Client: The target is a DUF732 domain-containing protein from Pseudomonadota.

Target sequence: MTFKRRVKEVMSKGLWMKRVPQRRVRASVLALAAALSLPLHAADMGDTDAQYAAVATLGESNGIALQCKYLDLVREMKQAVVAHAPKERSFGMAFDDATNRAFLAFAHENATCPTHATLAQQVGERIEGVARAFAAQ

Starting minibinder: DDEEDEEELEEDIKELRKMLKEFYKKVDDNPSEEDLKEIRKKEKRLISKYKRFYKEQKKAGVPKKQRLKFLILQIIIDFEFDDDE

The predicted pose of the binder on its target:
Amino acid sequence: MTFKRRVKEVMSKGLWMKRVPQRRVRASVLALAAALSLPLHAADMGDTDAQYAAVATLGESNGIALQCKYLDLVREMKQAVVAHAPKERSFGMAFDDATNRAFLAFAHENATCPTHATLAQQVGERIEGVARAFAAQ
Amino acid sequence: DDEEDEEELEEDIKELRKMLKEFYKKVDDNPSEEDLKEIRKKEKRLISKYKRFYKEQKKAGVPKKQRLKFLILQIIIDFEFDDDE
Repeated sequence: MTFKRRVKEVMSKGLWMKRVPQRRVRASVLALAAALSLPLHAADMGDTDAQYAAVATLGESNGIALQCKYLDLVREMKQAVVAHAPKERSFGMAFDDATNRAFLAFAHENATCPTHATLAQQVGERIEGVARAFAAQ
Repeated sequence: DDEEDEEELEEDIKELRKMLKEFYKKVDDNPSEEDLKEIRKKEKRLISKYKRFYKEQKKAGVPKKQRLKFLILQIIIDFEFDDDE
């Protein structure tokens, strides 16, 4: 337990590239609070399928981020899965399989990397999707 | 063909393990036996997953350097976080 925490701290602090700037998050972030409370998850239909779909959709962005070396986004996405999904092999595998598929597709097509800002916006939206999929009552 | 691919994969996995050992030296050079046991258990499970991805990437024509970079980054991230263990 302590050993894993020290590895995590060293990797996140010192040796890797850019940190997300701690720019001030202002009251303008409150516009996000108007986000709709969609109680669509009140029904027990398809909750698990939606959870797997959200995790896989996020994993697709992760494959692109790995190709383009946006390691800060890679860490954010993995952190989101760990924070919101149960610690079960099936969700981790769904994320990793989607990551591998997107990595392959990107390499095969010789695609051009999106800008960091463009991918970061997509990542943020998909992280929120994961959070909603697992926040069901 | 699969035999030559398997030999190349085994050598690449050895290189990966060597890089992981060097990484862990930077964090803690005196881990407990319990920590070592957990690291070996996680390594065993992760290696199986990474061998599958590596074979798929090779079959799809991804250059070797890019495949190794993928593995290194995935392993570092997987060890950084507590996931589905």

Consultant: Every structure and binding verdict here is computed rather than measured.

Client: What does K49S+E56N do in the first trial?

Consultant: It is predicted to diminish binding sharply. On the binder's second helix, Lys49 forms a salt bridge with target Asp96, and Glu56 hydrogen-bonds to target Asn100. With both shortened and uncharged, no reliable placement emerges, perhaps because neither reaches its partner.

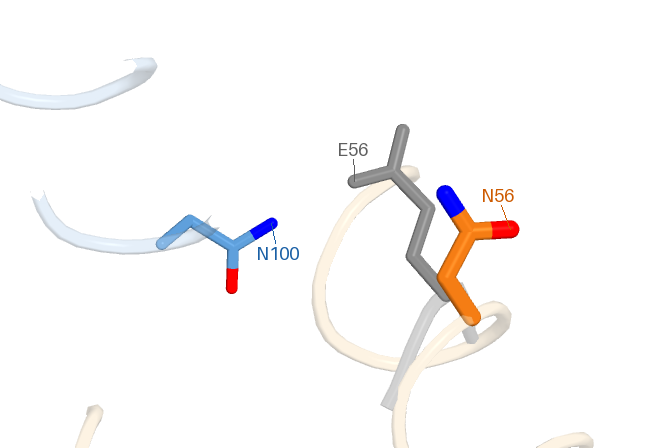
E56N beside target Asn100, overlaid on the earlier pose, with the old side chain gray, the new orange and target residues blue. In every panel, a dashed line is a polar contact in that particular model; only those that persist from model to model count as bonds in the text.

Client: And L73M+E85D?

Consultant: The pair is far superior by the score and becomes the best design so far. On the third helix, flexible Met73 lies against target Leu66 and Leu71, as leucine did, while the shortened tail residue 85 loses its bridge to target Lys4. Elsewhere, binder Asp28 gains a bridge to target Arg6, and binder Phe79 meets target Phe3. Those gains may matter, but neither swap can be credited alone.

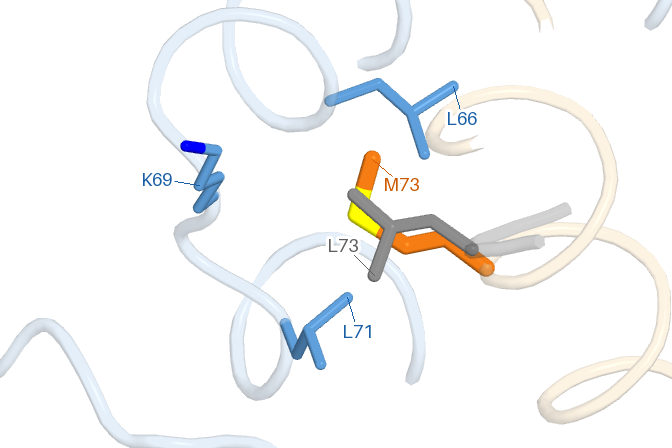
L73M with target Leu66, Lys69 and Leu71.

Client: Building on that, F23M+I72Y?

Consultant: This is less likely to bind, by the model. First-helix residue 23 trades target Val7 for Met11, Gly14 and Met17, while third-helix residue 72 moves from target Trp16 to Phe3. The binder shifts, and its Val27 loses target Phe3, Arg6 and Val7, a plausible cost.

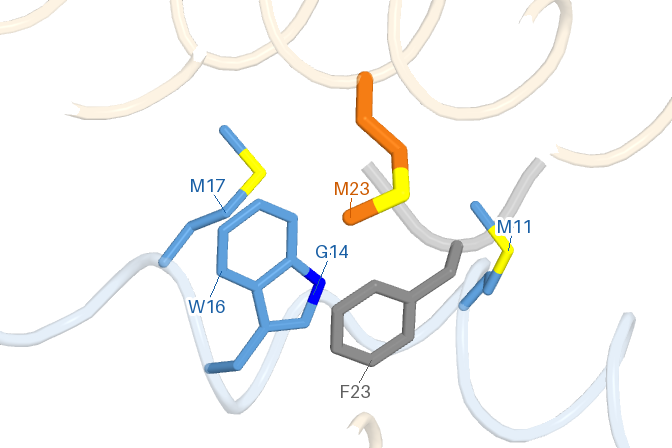
F23M with target Met11, Gly14, Trp16 and Met17, the old binder overlaid on the new pose.

Client: What about D28E+E56R?

Consultant: It is predicted to be deleterious. The longer Glu28, in a loop, keeps the bridge to target Arg6 but no longer nestles against it. Arg56 exchanges the hydrogen bond to target Asn100 for a bridge to Asp97, which apparently does not compensate.

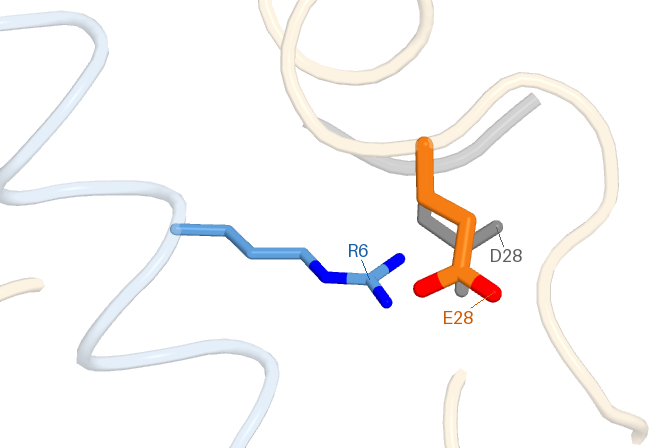
D28E with target Arg6.

Client: How does Q66M+I77M fare?

Consultant: It is predicted to destabilize the complex greatly. Both sit on the third helix, where residue 66 only grazes the target either way. Met77 retains target Met11, Val74 and Arg75 but loses Lys78, so branched isoleucine may fill this site better.

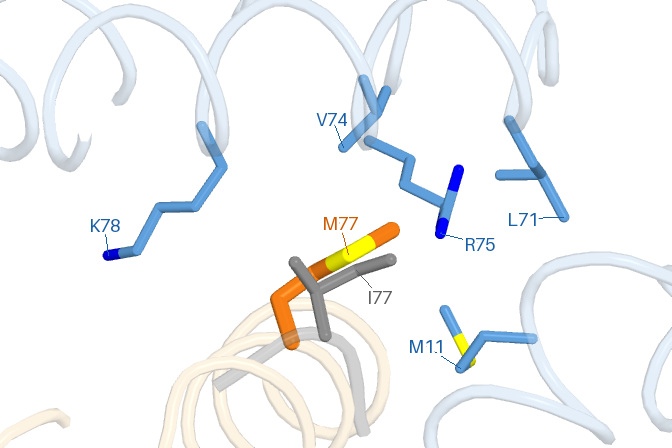
I77M with target Met11, Leu71, Val74, Arg75 and Lys78.

Client: And the trial with M73V+E80F?

Consultant: The score rates it far inferior. Val73 still touches target Leu66 and Leu71. Phe80, also on the third helix, rests against target Lys4, Val7 and Lys8 but gives up glutamate's bridge to Arg75. An uncharged ring probably suits those basic surroundings poorly.

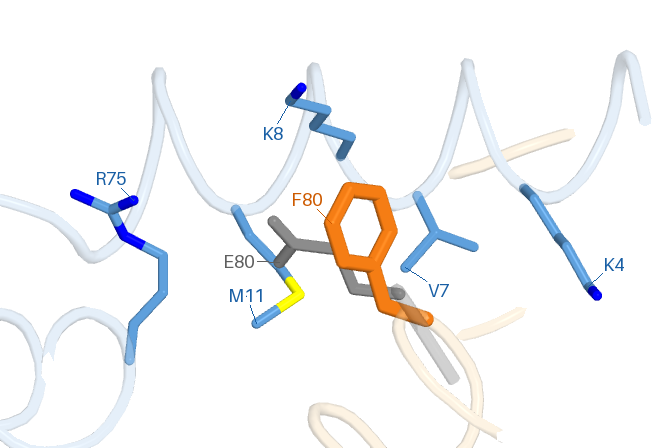
E80F with target Lys4, Val7, Lys8, Met11 and Arg75.

Client: What happens with F53H+F81L?

Consultant: The model finds binding much less likely. Second-helix His53 keeps phenylalanine's contacts with target Asp96 and Asn100 and hydrogen-bonds to Asp97. Third-helix Leu81 still meets target Lys78 and Gln79. However, the binder moves, and its first helix loses contacts with target Phe3, Arg6 and Val7, which may outweigh the new bond.

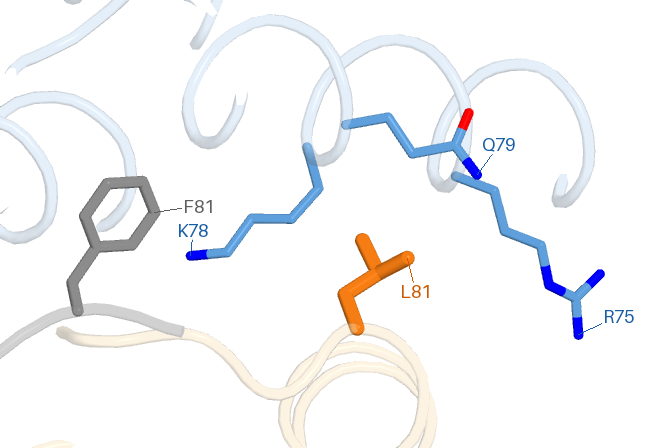
F81L with target Arg75, Lys78 and Gln79, the old binder overlaid on the new pose.

Client: And F23L+F81T?

Consultant: Predicted binding diminishes greatly. Leu23 keeps target Trp16 but loses Val7, and Thr81 keeps target Lys78 but loses Gln79. The binder shifts and its Phe79 leaves target Phe3, suggesting that the smaller side chains together give too little support.

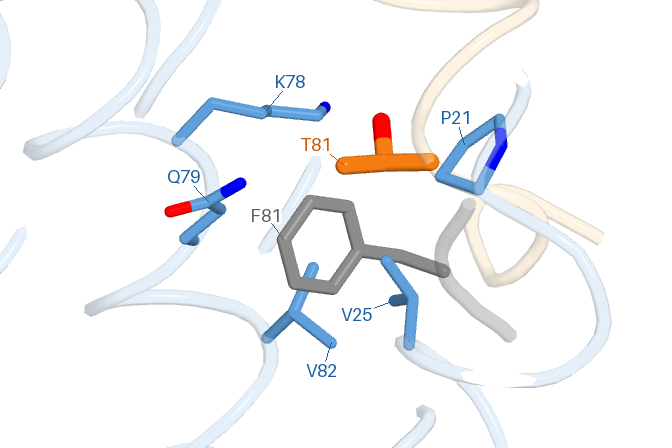
F81T with target Pro21, Val25, Lys78, Gln79 and Val82, the old binder overlaid on the new pose.

Client: What of D28V+I39R+K49Q+K69M?

Consultant: It is predicted to be strongly deleterious, with no dependable docking. The swaps remove the charges that bridge to target Arg6 and Asp96, and put arginine where second-helix Ile39 meets target Phe3. Third-helix Met69 should ease repulsion from the target's own Lys69, but any benefit is hidden.

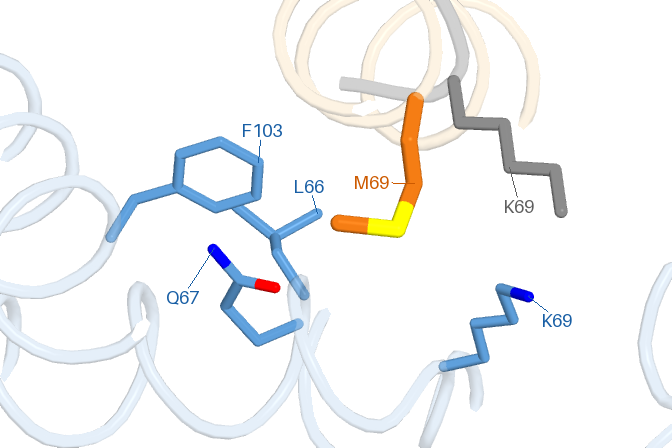
K69M with target Leu66, Gln67, Lys69 and Phe103, overlaid on the earlier pose.

Client: How about R52K+I72S?

Consultant: The complex is predicted to be far less stable. Second-helix Lys52 preserves arginine's bridge to target Asp97, while small, polar Ser72 loses target Trp16. Lost hydrophobic contact or a weaker bridge could be responsible.

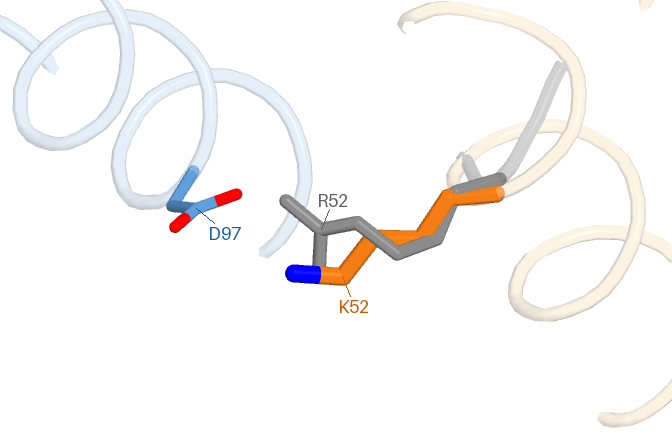
R52K with target Asp97.

Client: And M73A+F79M?

Consultant: This is predicted to be neutral, so it is not carried forward. Ala73 keeps target Leu71 but loses Leu66. Third-helix Met79 leaves target Phe3 and merely brushes Lys4. The contacts don't explain this tolerance, but neither original side chain seems essential here.

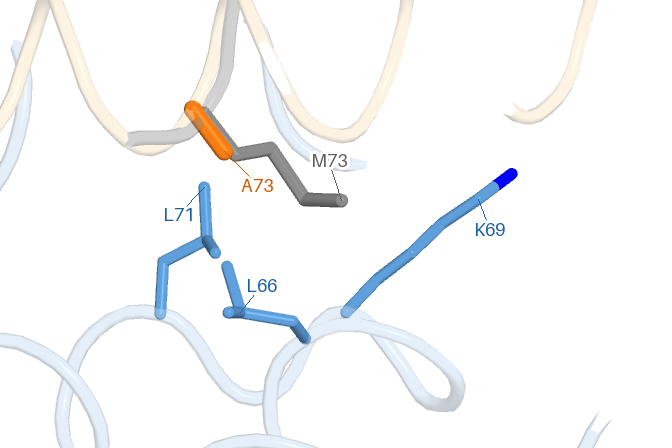
M73A with target Leu66, Lys69 and Leu71.

Client: What does V27L+K69I+E80Y+F81E give?

Consultant: A design far inferior by the score. Leu27 adds target Val10, and Ile69 removes the repulsion from target Lys69. But Tyr80 replaces the bridge to target Arg75 with hydrogen bonds to it and Lys8, and Glu81 loses phenylalanine's snug fit against target Lys78 and Gln79. These losses may dominate.

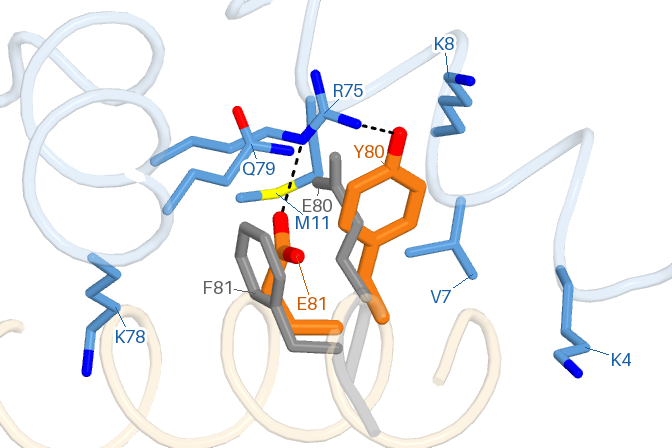
E80Y and F81E with target Lys4, Val7, Lys8, Met11, Arg75, Lys78 and Gln79.

Client: And K69T+F70W?

Consultant: It is predicted to boost binding and becomes the best design so far. Thr69 makes no lasting contact, ending the like-charge encounter with target Lys69, which binder Met73 now touches. Neighboring Trp70 presents a larger ring to the same target Leu66 and Phe103. Either could help, though earlier multi-swap variants without binder Lys69 fared badly.

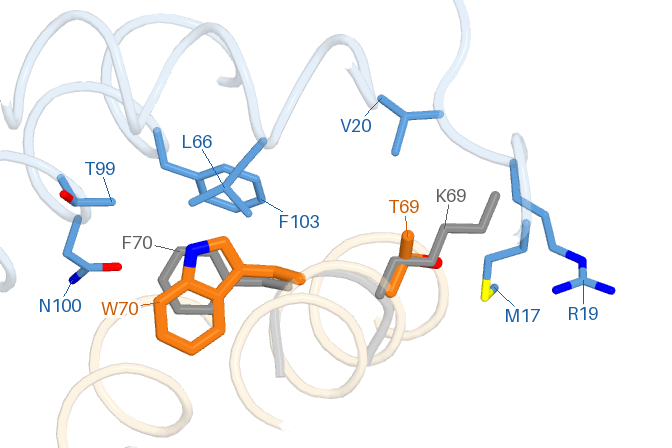
F70W and K69T with target Met17, Arg19, Val20, Leu66, Thr99, Asn100 and Phe103.

Client: From there, E22K+F53H?

Consultant: The score is about level, so the pair is left behind. First-helix residue 22 stays clear of the target with either charge. His53 again hydrogen-bonds to target Asp97, perhaps just offsetting the lost phenylalanine packing.

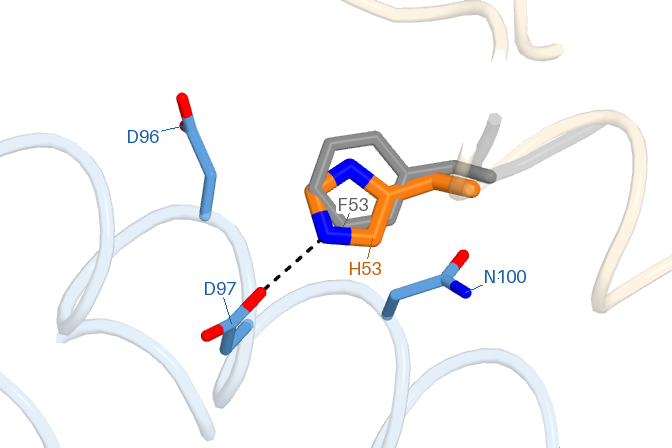
F53H with target Asp96, Asp97 and Asn100.

Client: What about I76L+D78T+E80L+F81W?

Consultant: It is predicted to destabilize the complex severely, leaving no trustworthy arrangement. These third-helix swaps alter the side chains touching target Met11 and Gln79 and remove the acids bridging to target Lys78 and Arg75. Losing both charges is a plausible cause.

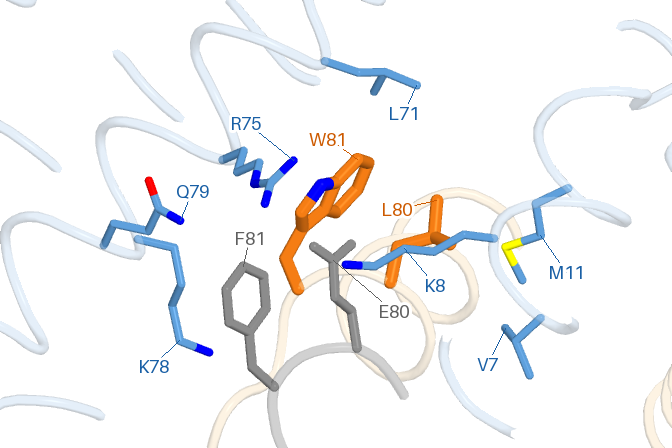
E80L and F81W with target Val7, Lys8, Met11, Leu71, Arg75, Lys78 and Gln79, overlaid on the earlier pose.

Client: And F53H+V62I+I72F+F81L?

Consultant: This is predicted to be beneficial and becomes the best design so far. His53 bonds to target Asp97 and adds a backbone hydrogen bond with Asn100. Loop residue Ile62 settles against target Leu104, which valine only skimmed. Residue 72 has no stable contact before or after, Leu81 retains target Lys78 and Gln79, and binder Glu38 gains a bridge to target Lys4. F53H+F81L fared badly earlier, so its effect seems to depend on the accompanying changes.

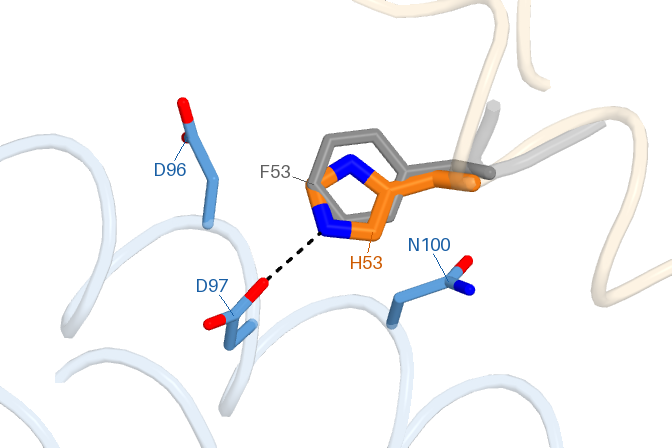
F53H with target Asp96, Asp97 and Asn100.

Client: How does I77F+F79L compare?

Consultant: It is inferior by the score. Phe77 adds target Met11 to isoleucine's contacts, but Leu79 loses target Phe3 and Val7. Binder Glu38's bridge and His53's backbone bond also disappear, so the bulkier ring may disturb the wider fit.

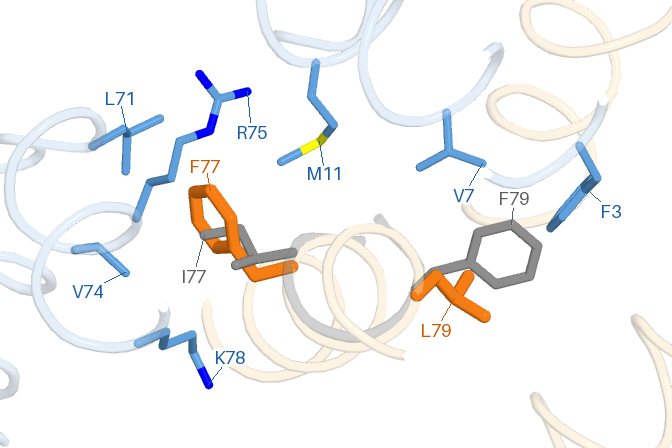
I77F and F79L with target Phe3, Val7, Met11, Leu71, Val74, Arg75 and Lys78.

Client: Which design is best overall?

Consultant: The one carrying L73M+E85D, K69T+F70W and F53H+V62I+I72F+F81L, predicted to bind far better than the start.

Its sequence: DDEEDEEELEEDIKELRKMLKEFYKKVDDNPSEEDLKEIRKKEKRLISKYKRHYKEQKKAGIPKKQRLTWLFMQIIIDFELDDDD

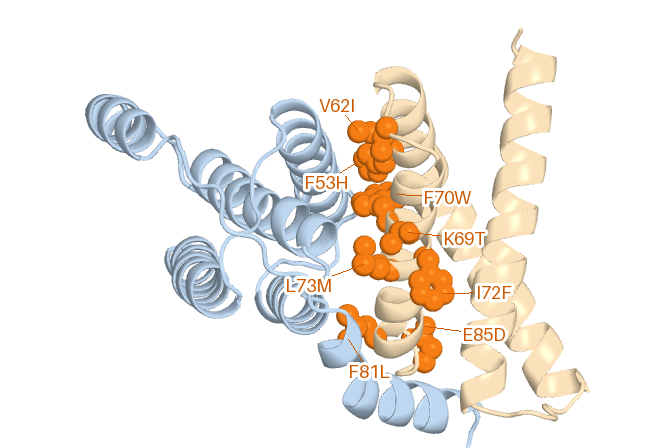
The whole final complex, target pale blue and binder pale orange, with side chains that differ from the start as orange spheres.

Client: So what does this target want?

Consultant: With the caution that swaps always came in groups, the predictions favor hydrophobic packing bordered by matched charges. Binder Val27, Ile39 and Phe79 cover target Phe3, and binder Phe23 and Ile76 meet target Met11. An aromatic at 70 suits target Leu66 and Phe103, isoleucine at 62 suits target Leu104, and isoleucine at 77 fits around target Val74. At 81, phenylalanine or leucine can lie along target Lys78 and Gln79.

They also favor acids at binder positions 28, 78 and 80, facing target Arg6, Lys78 and Arg75. Binder Arg52, His53, Glu56 and Gln57 supply polar partners for target Asp97 and Asn100.

The predictions argue against stripping those acids, replacing Phe23 or Ile77, putting a small or charged residue at 81, and probably keeping lysine opposite target Lys69. Added contacts seem to count for little when established ones elsewhere are lost.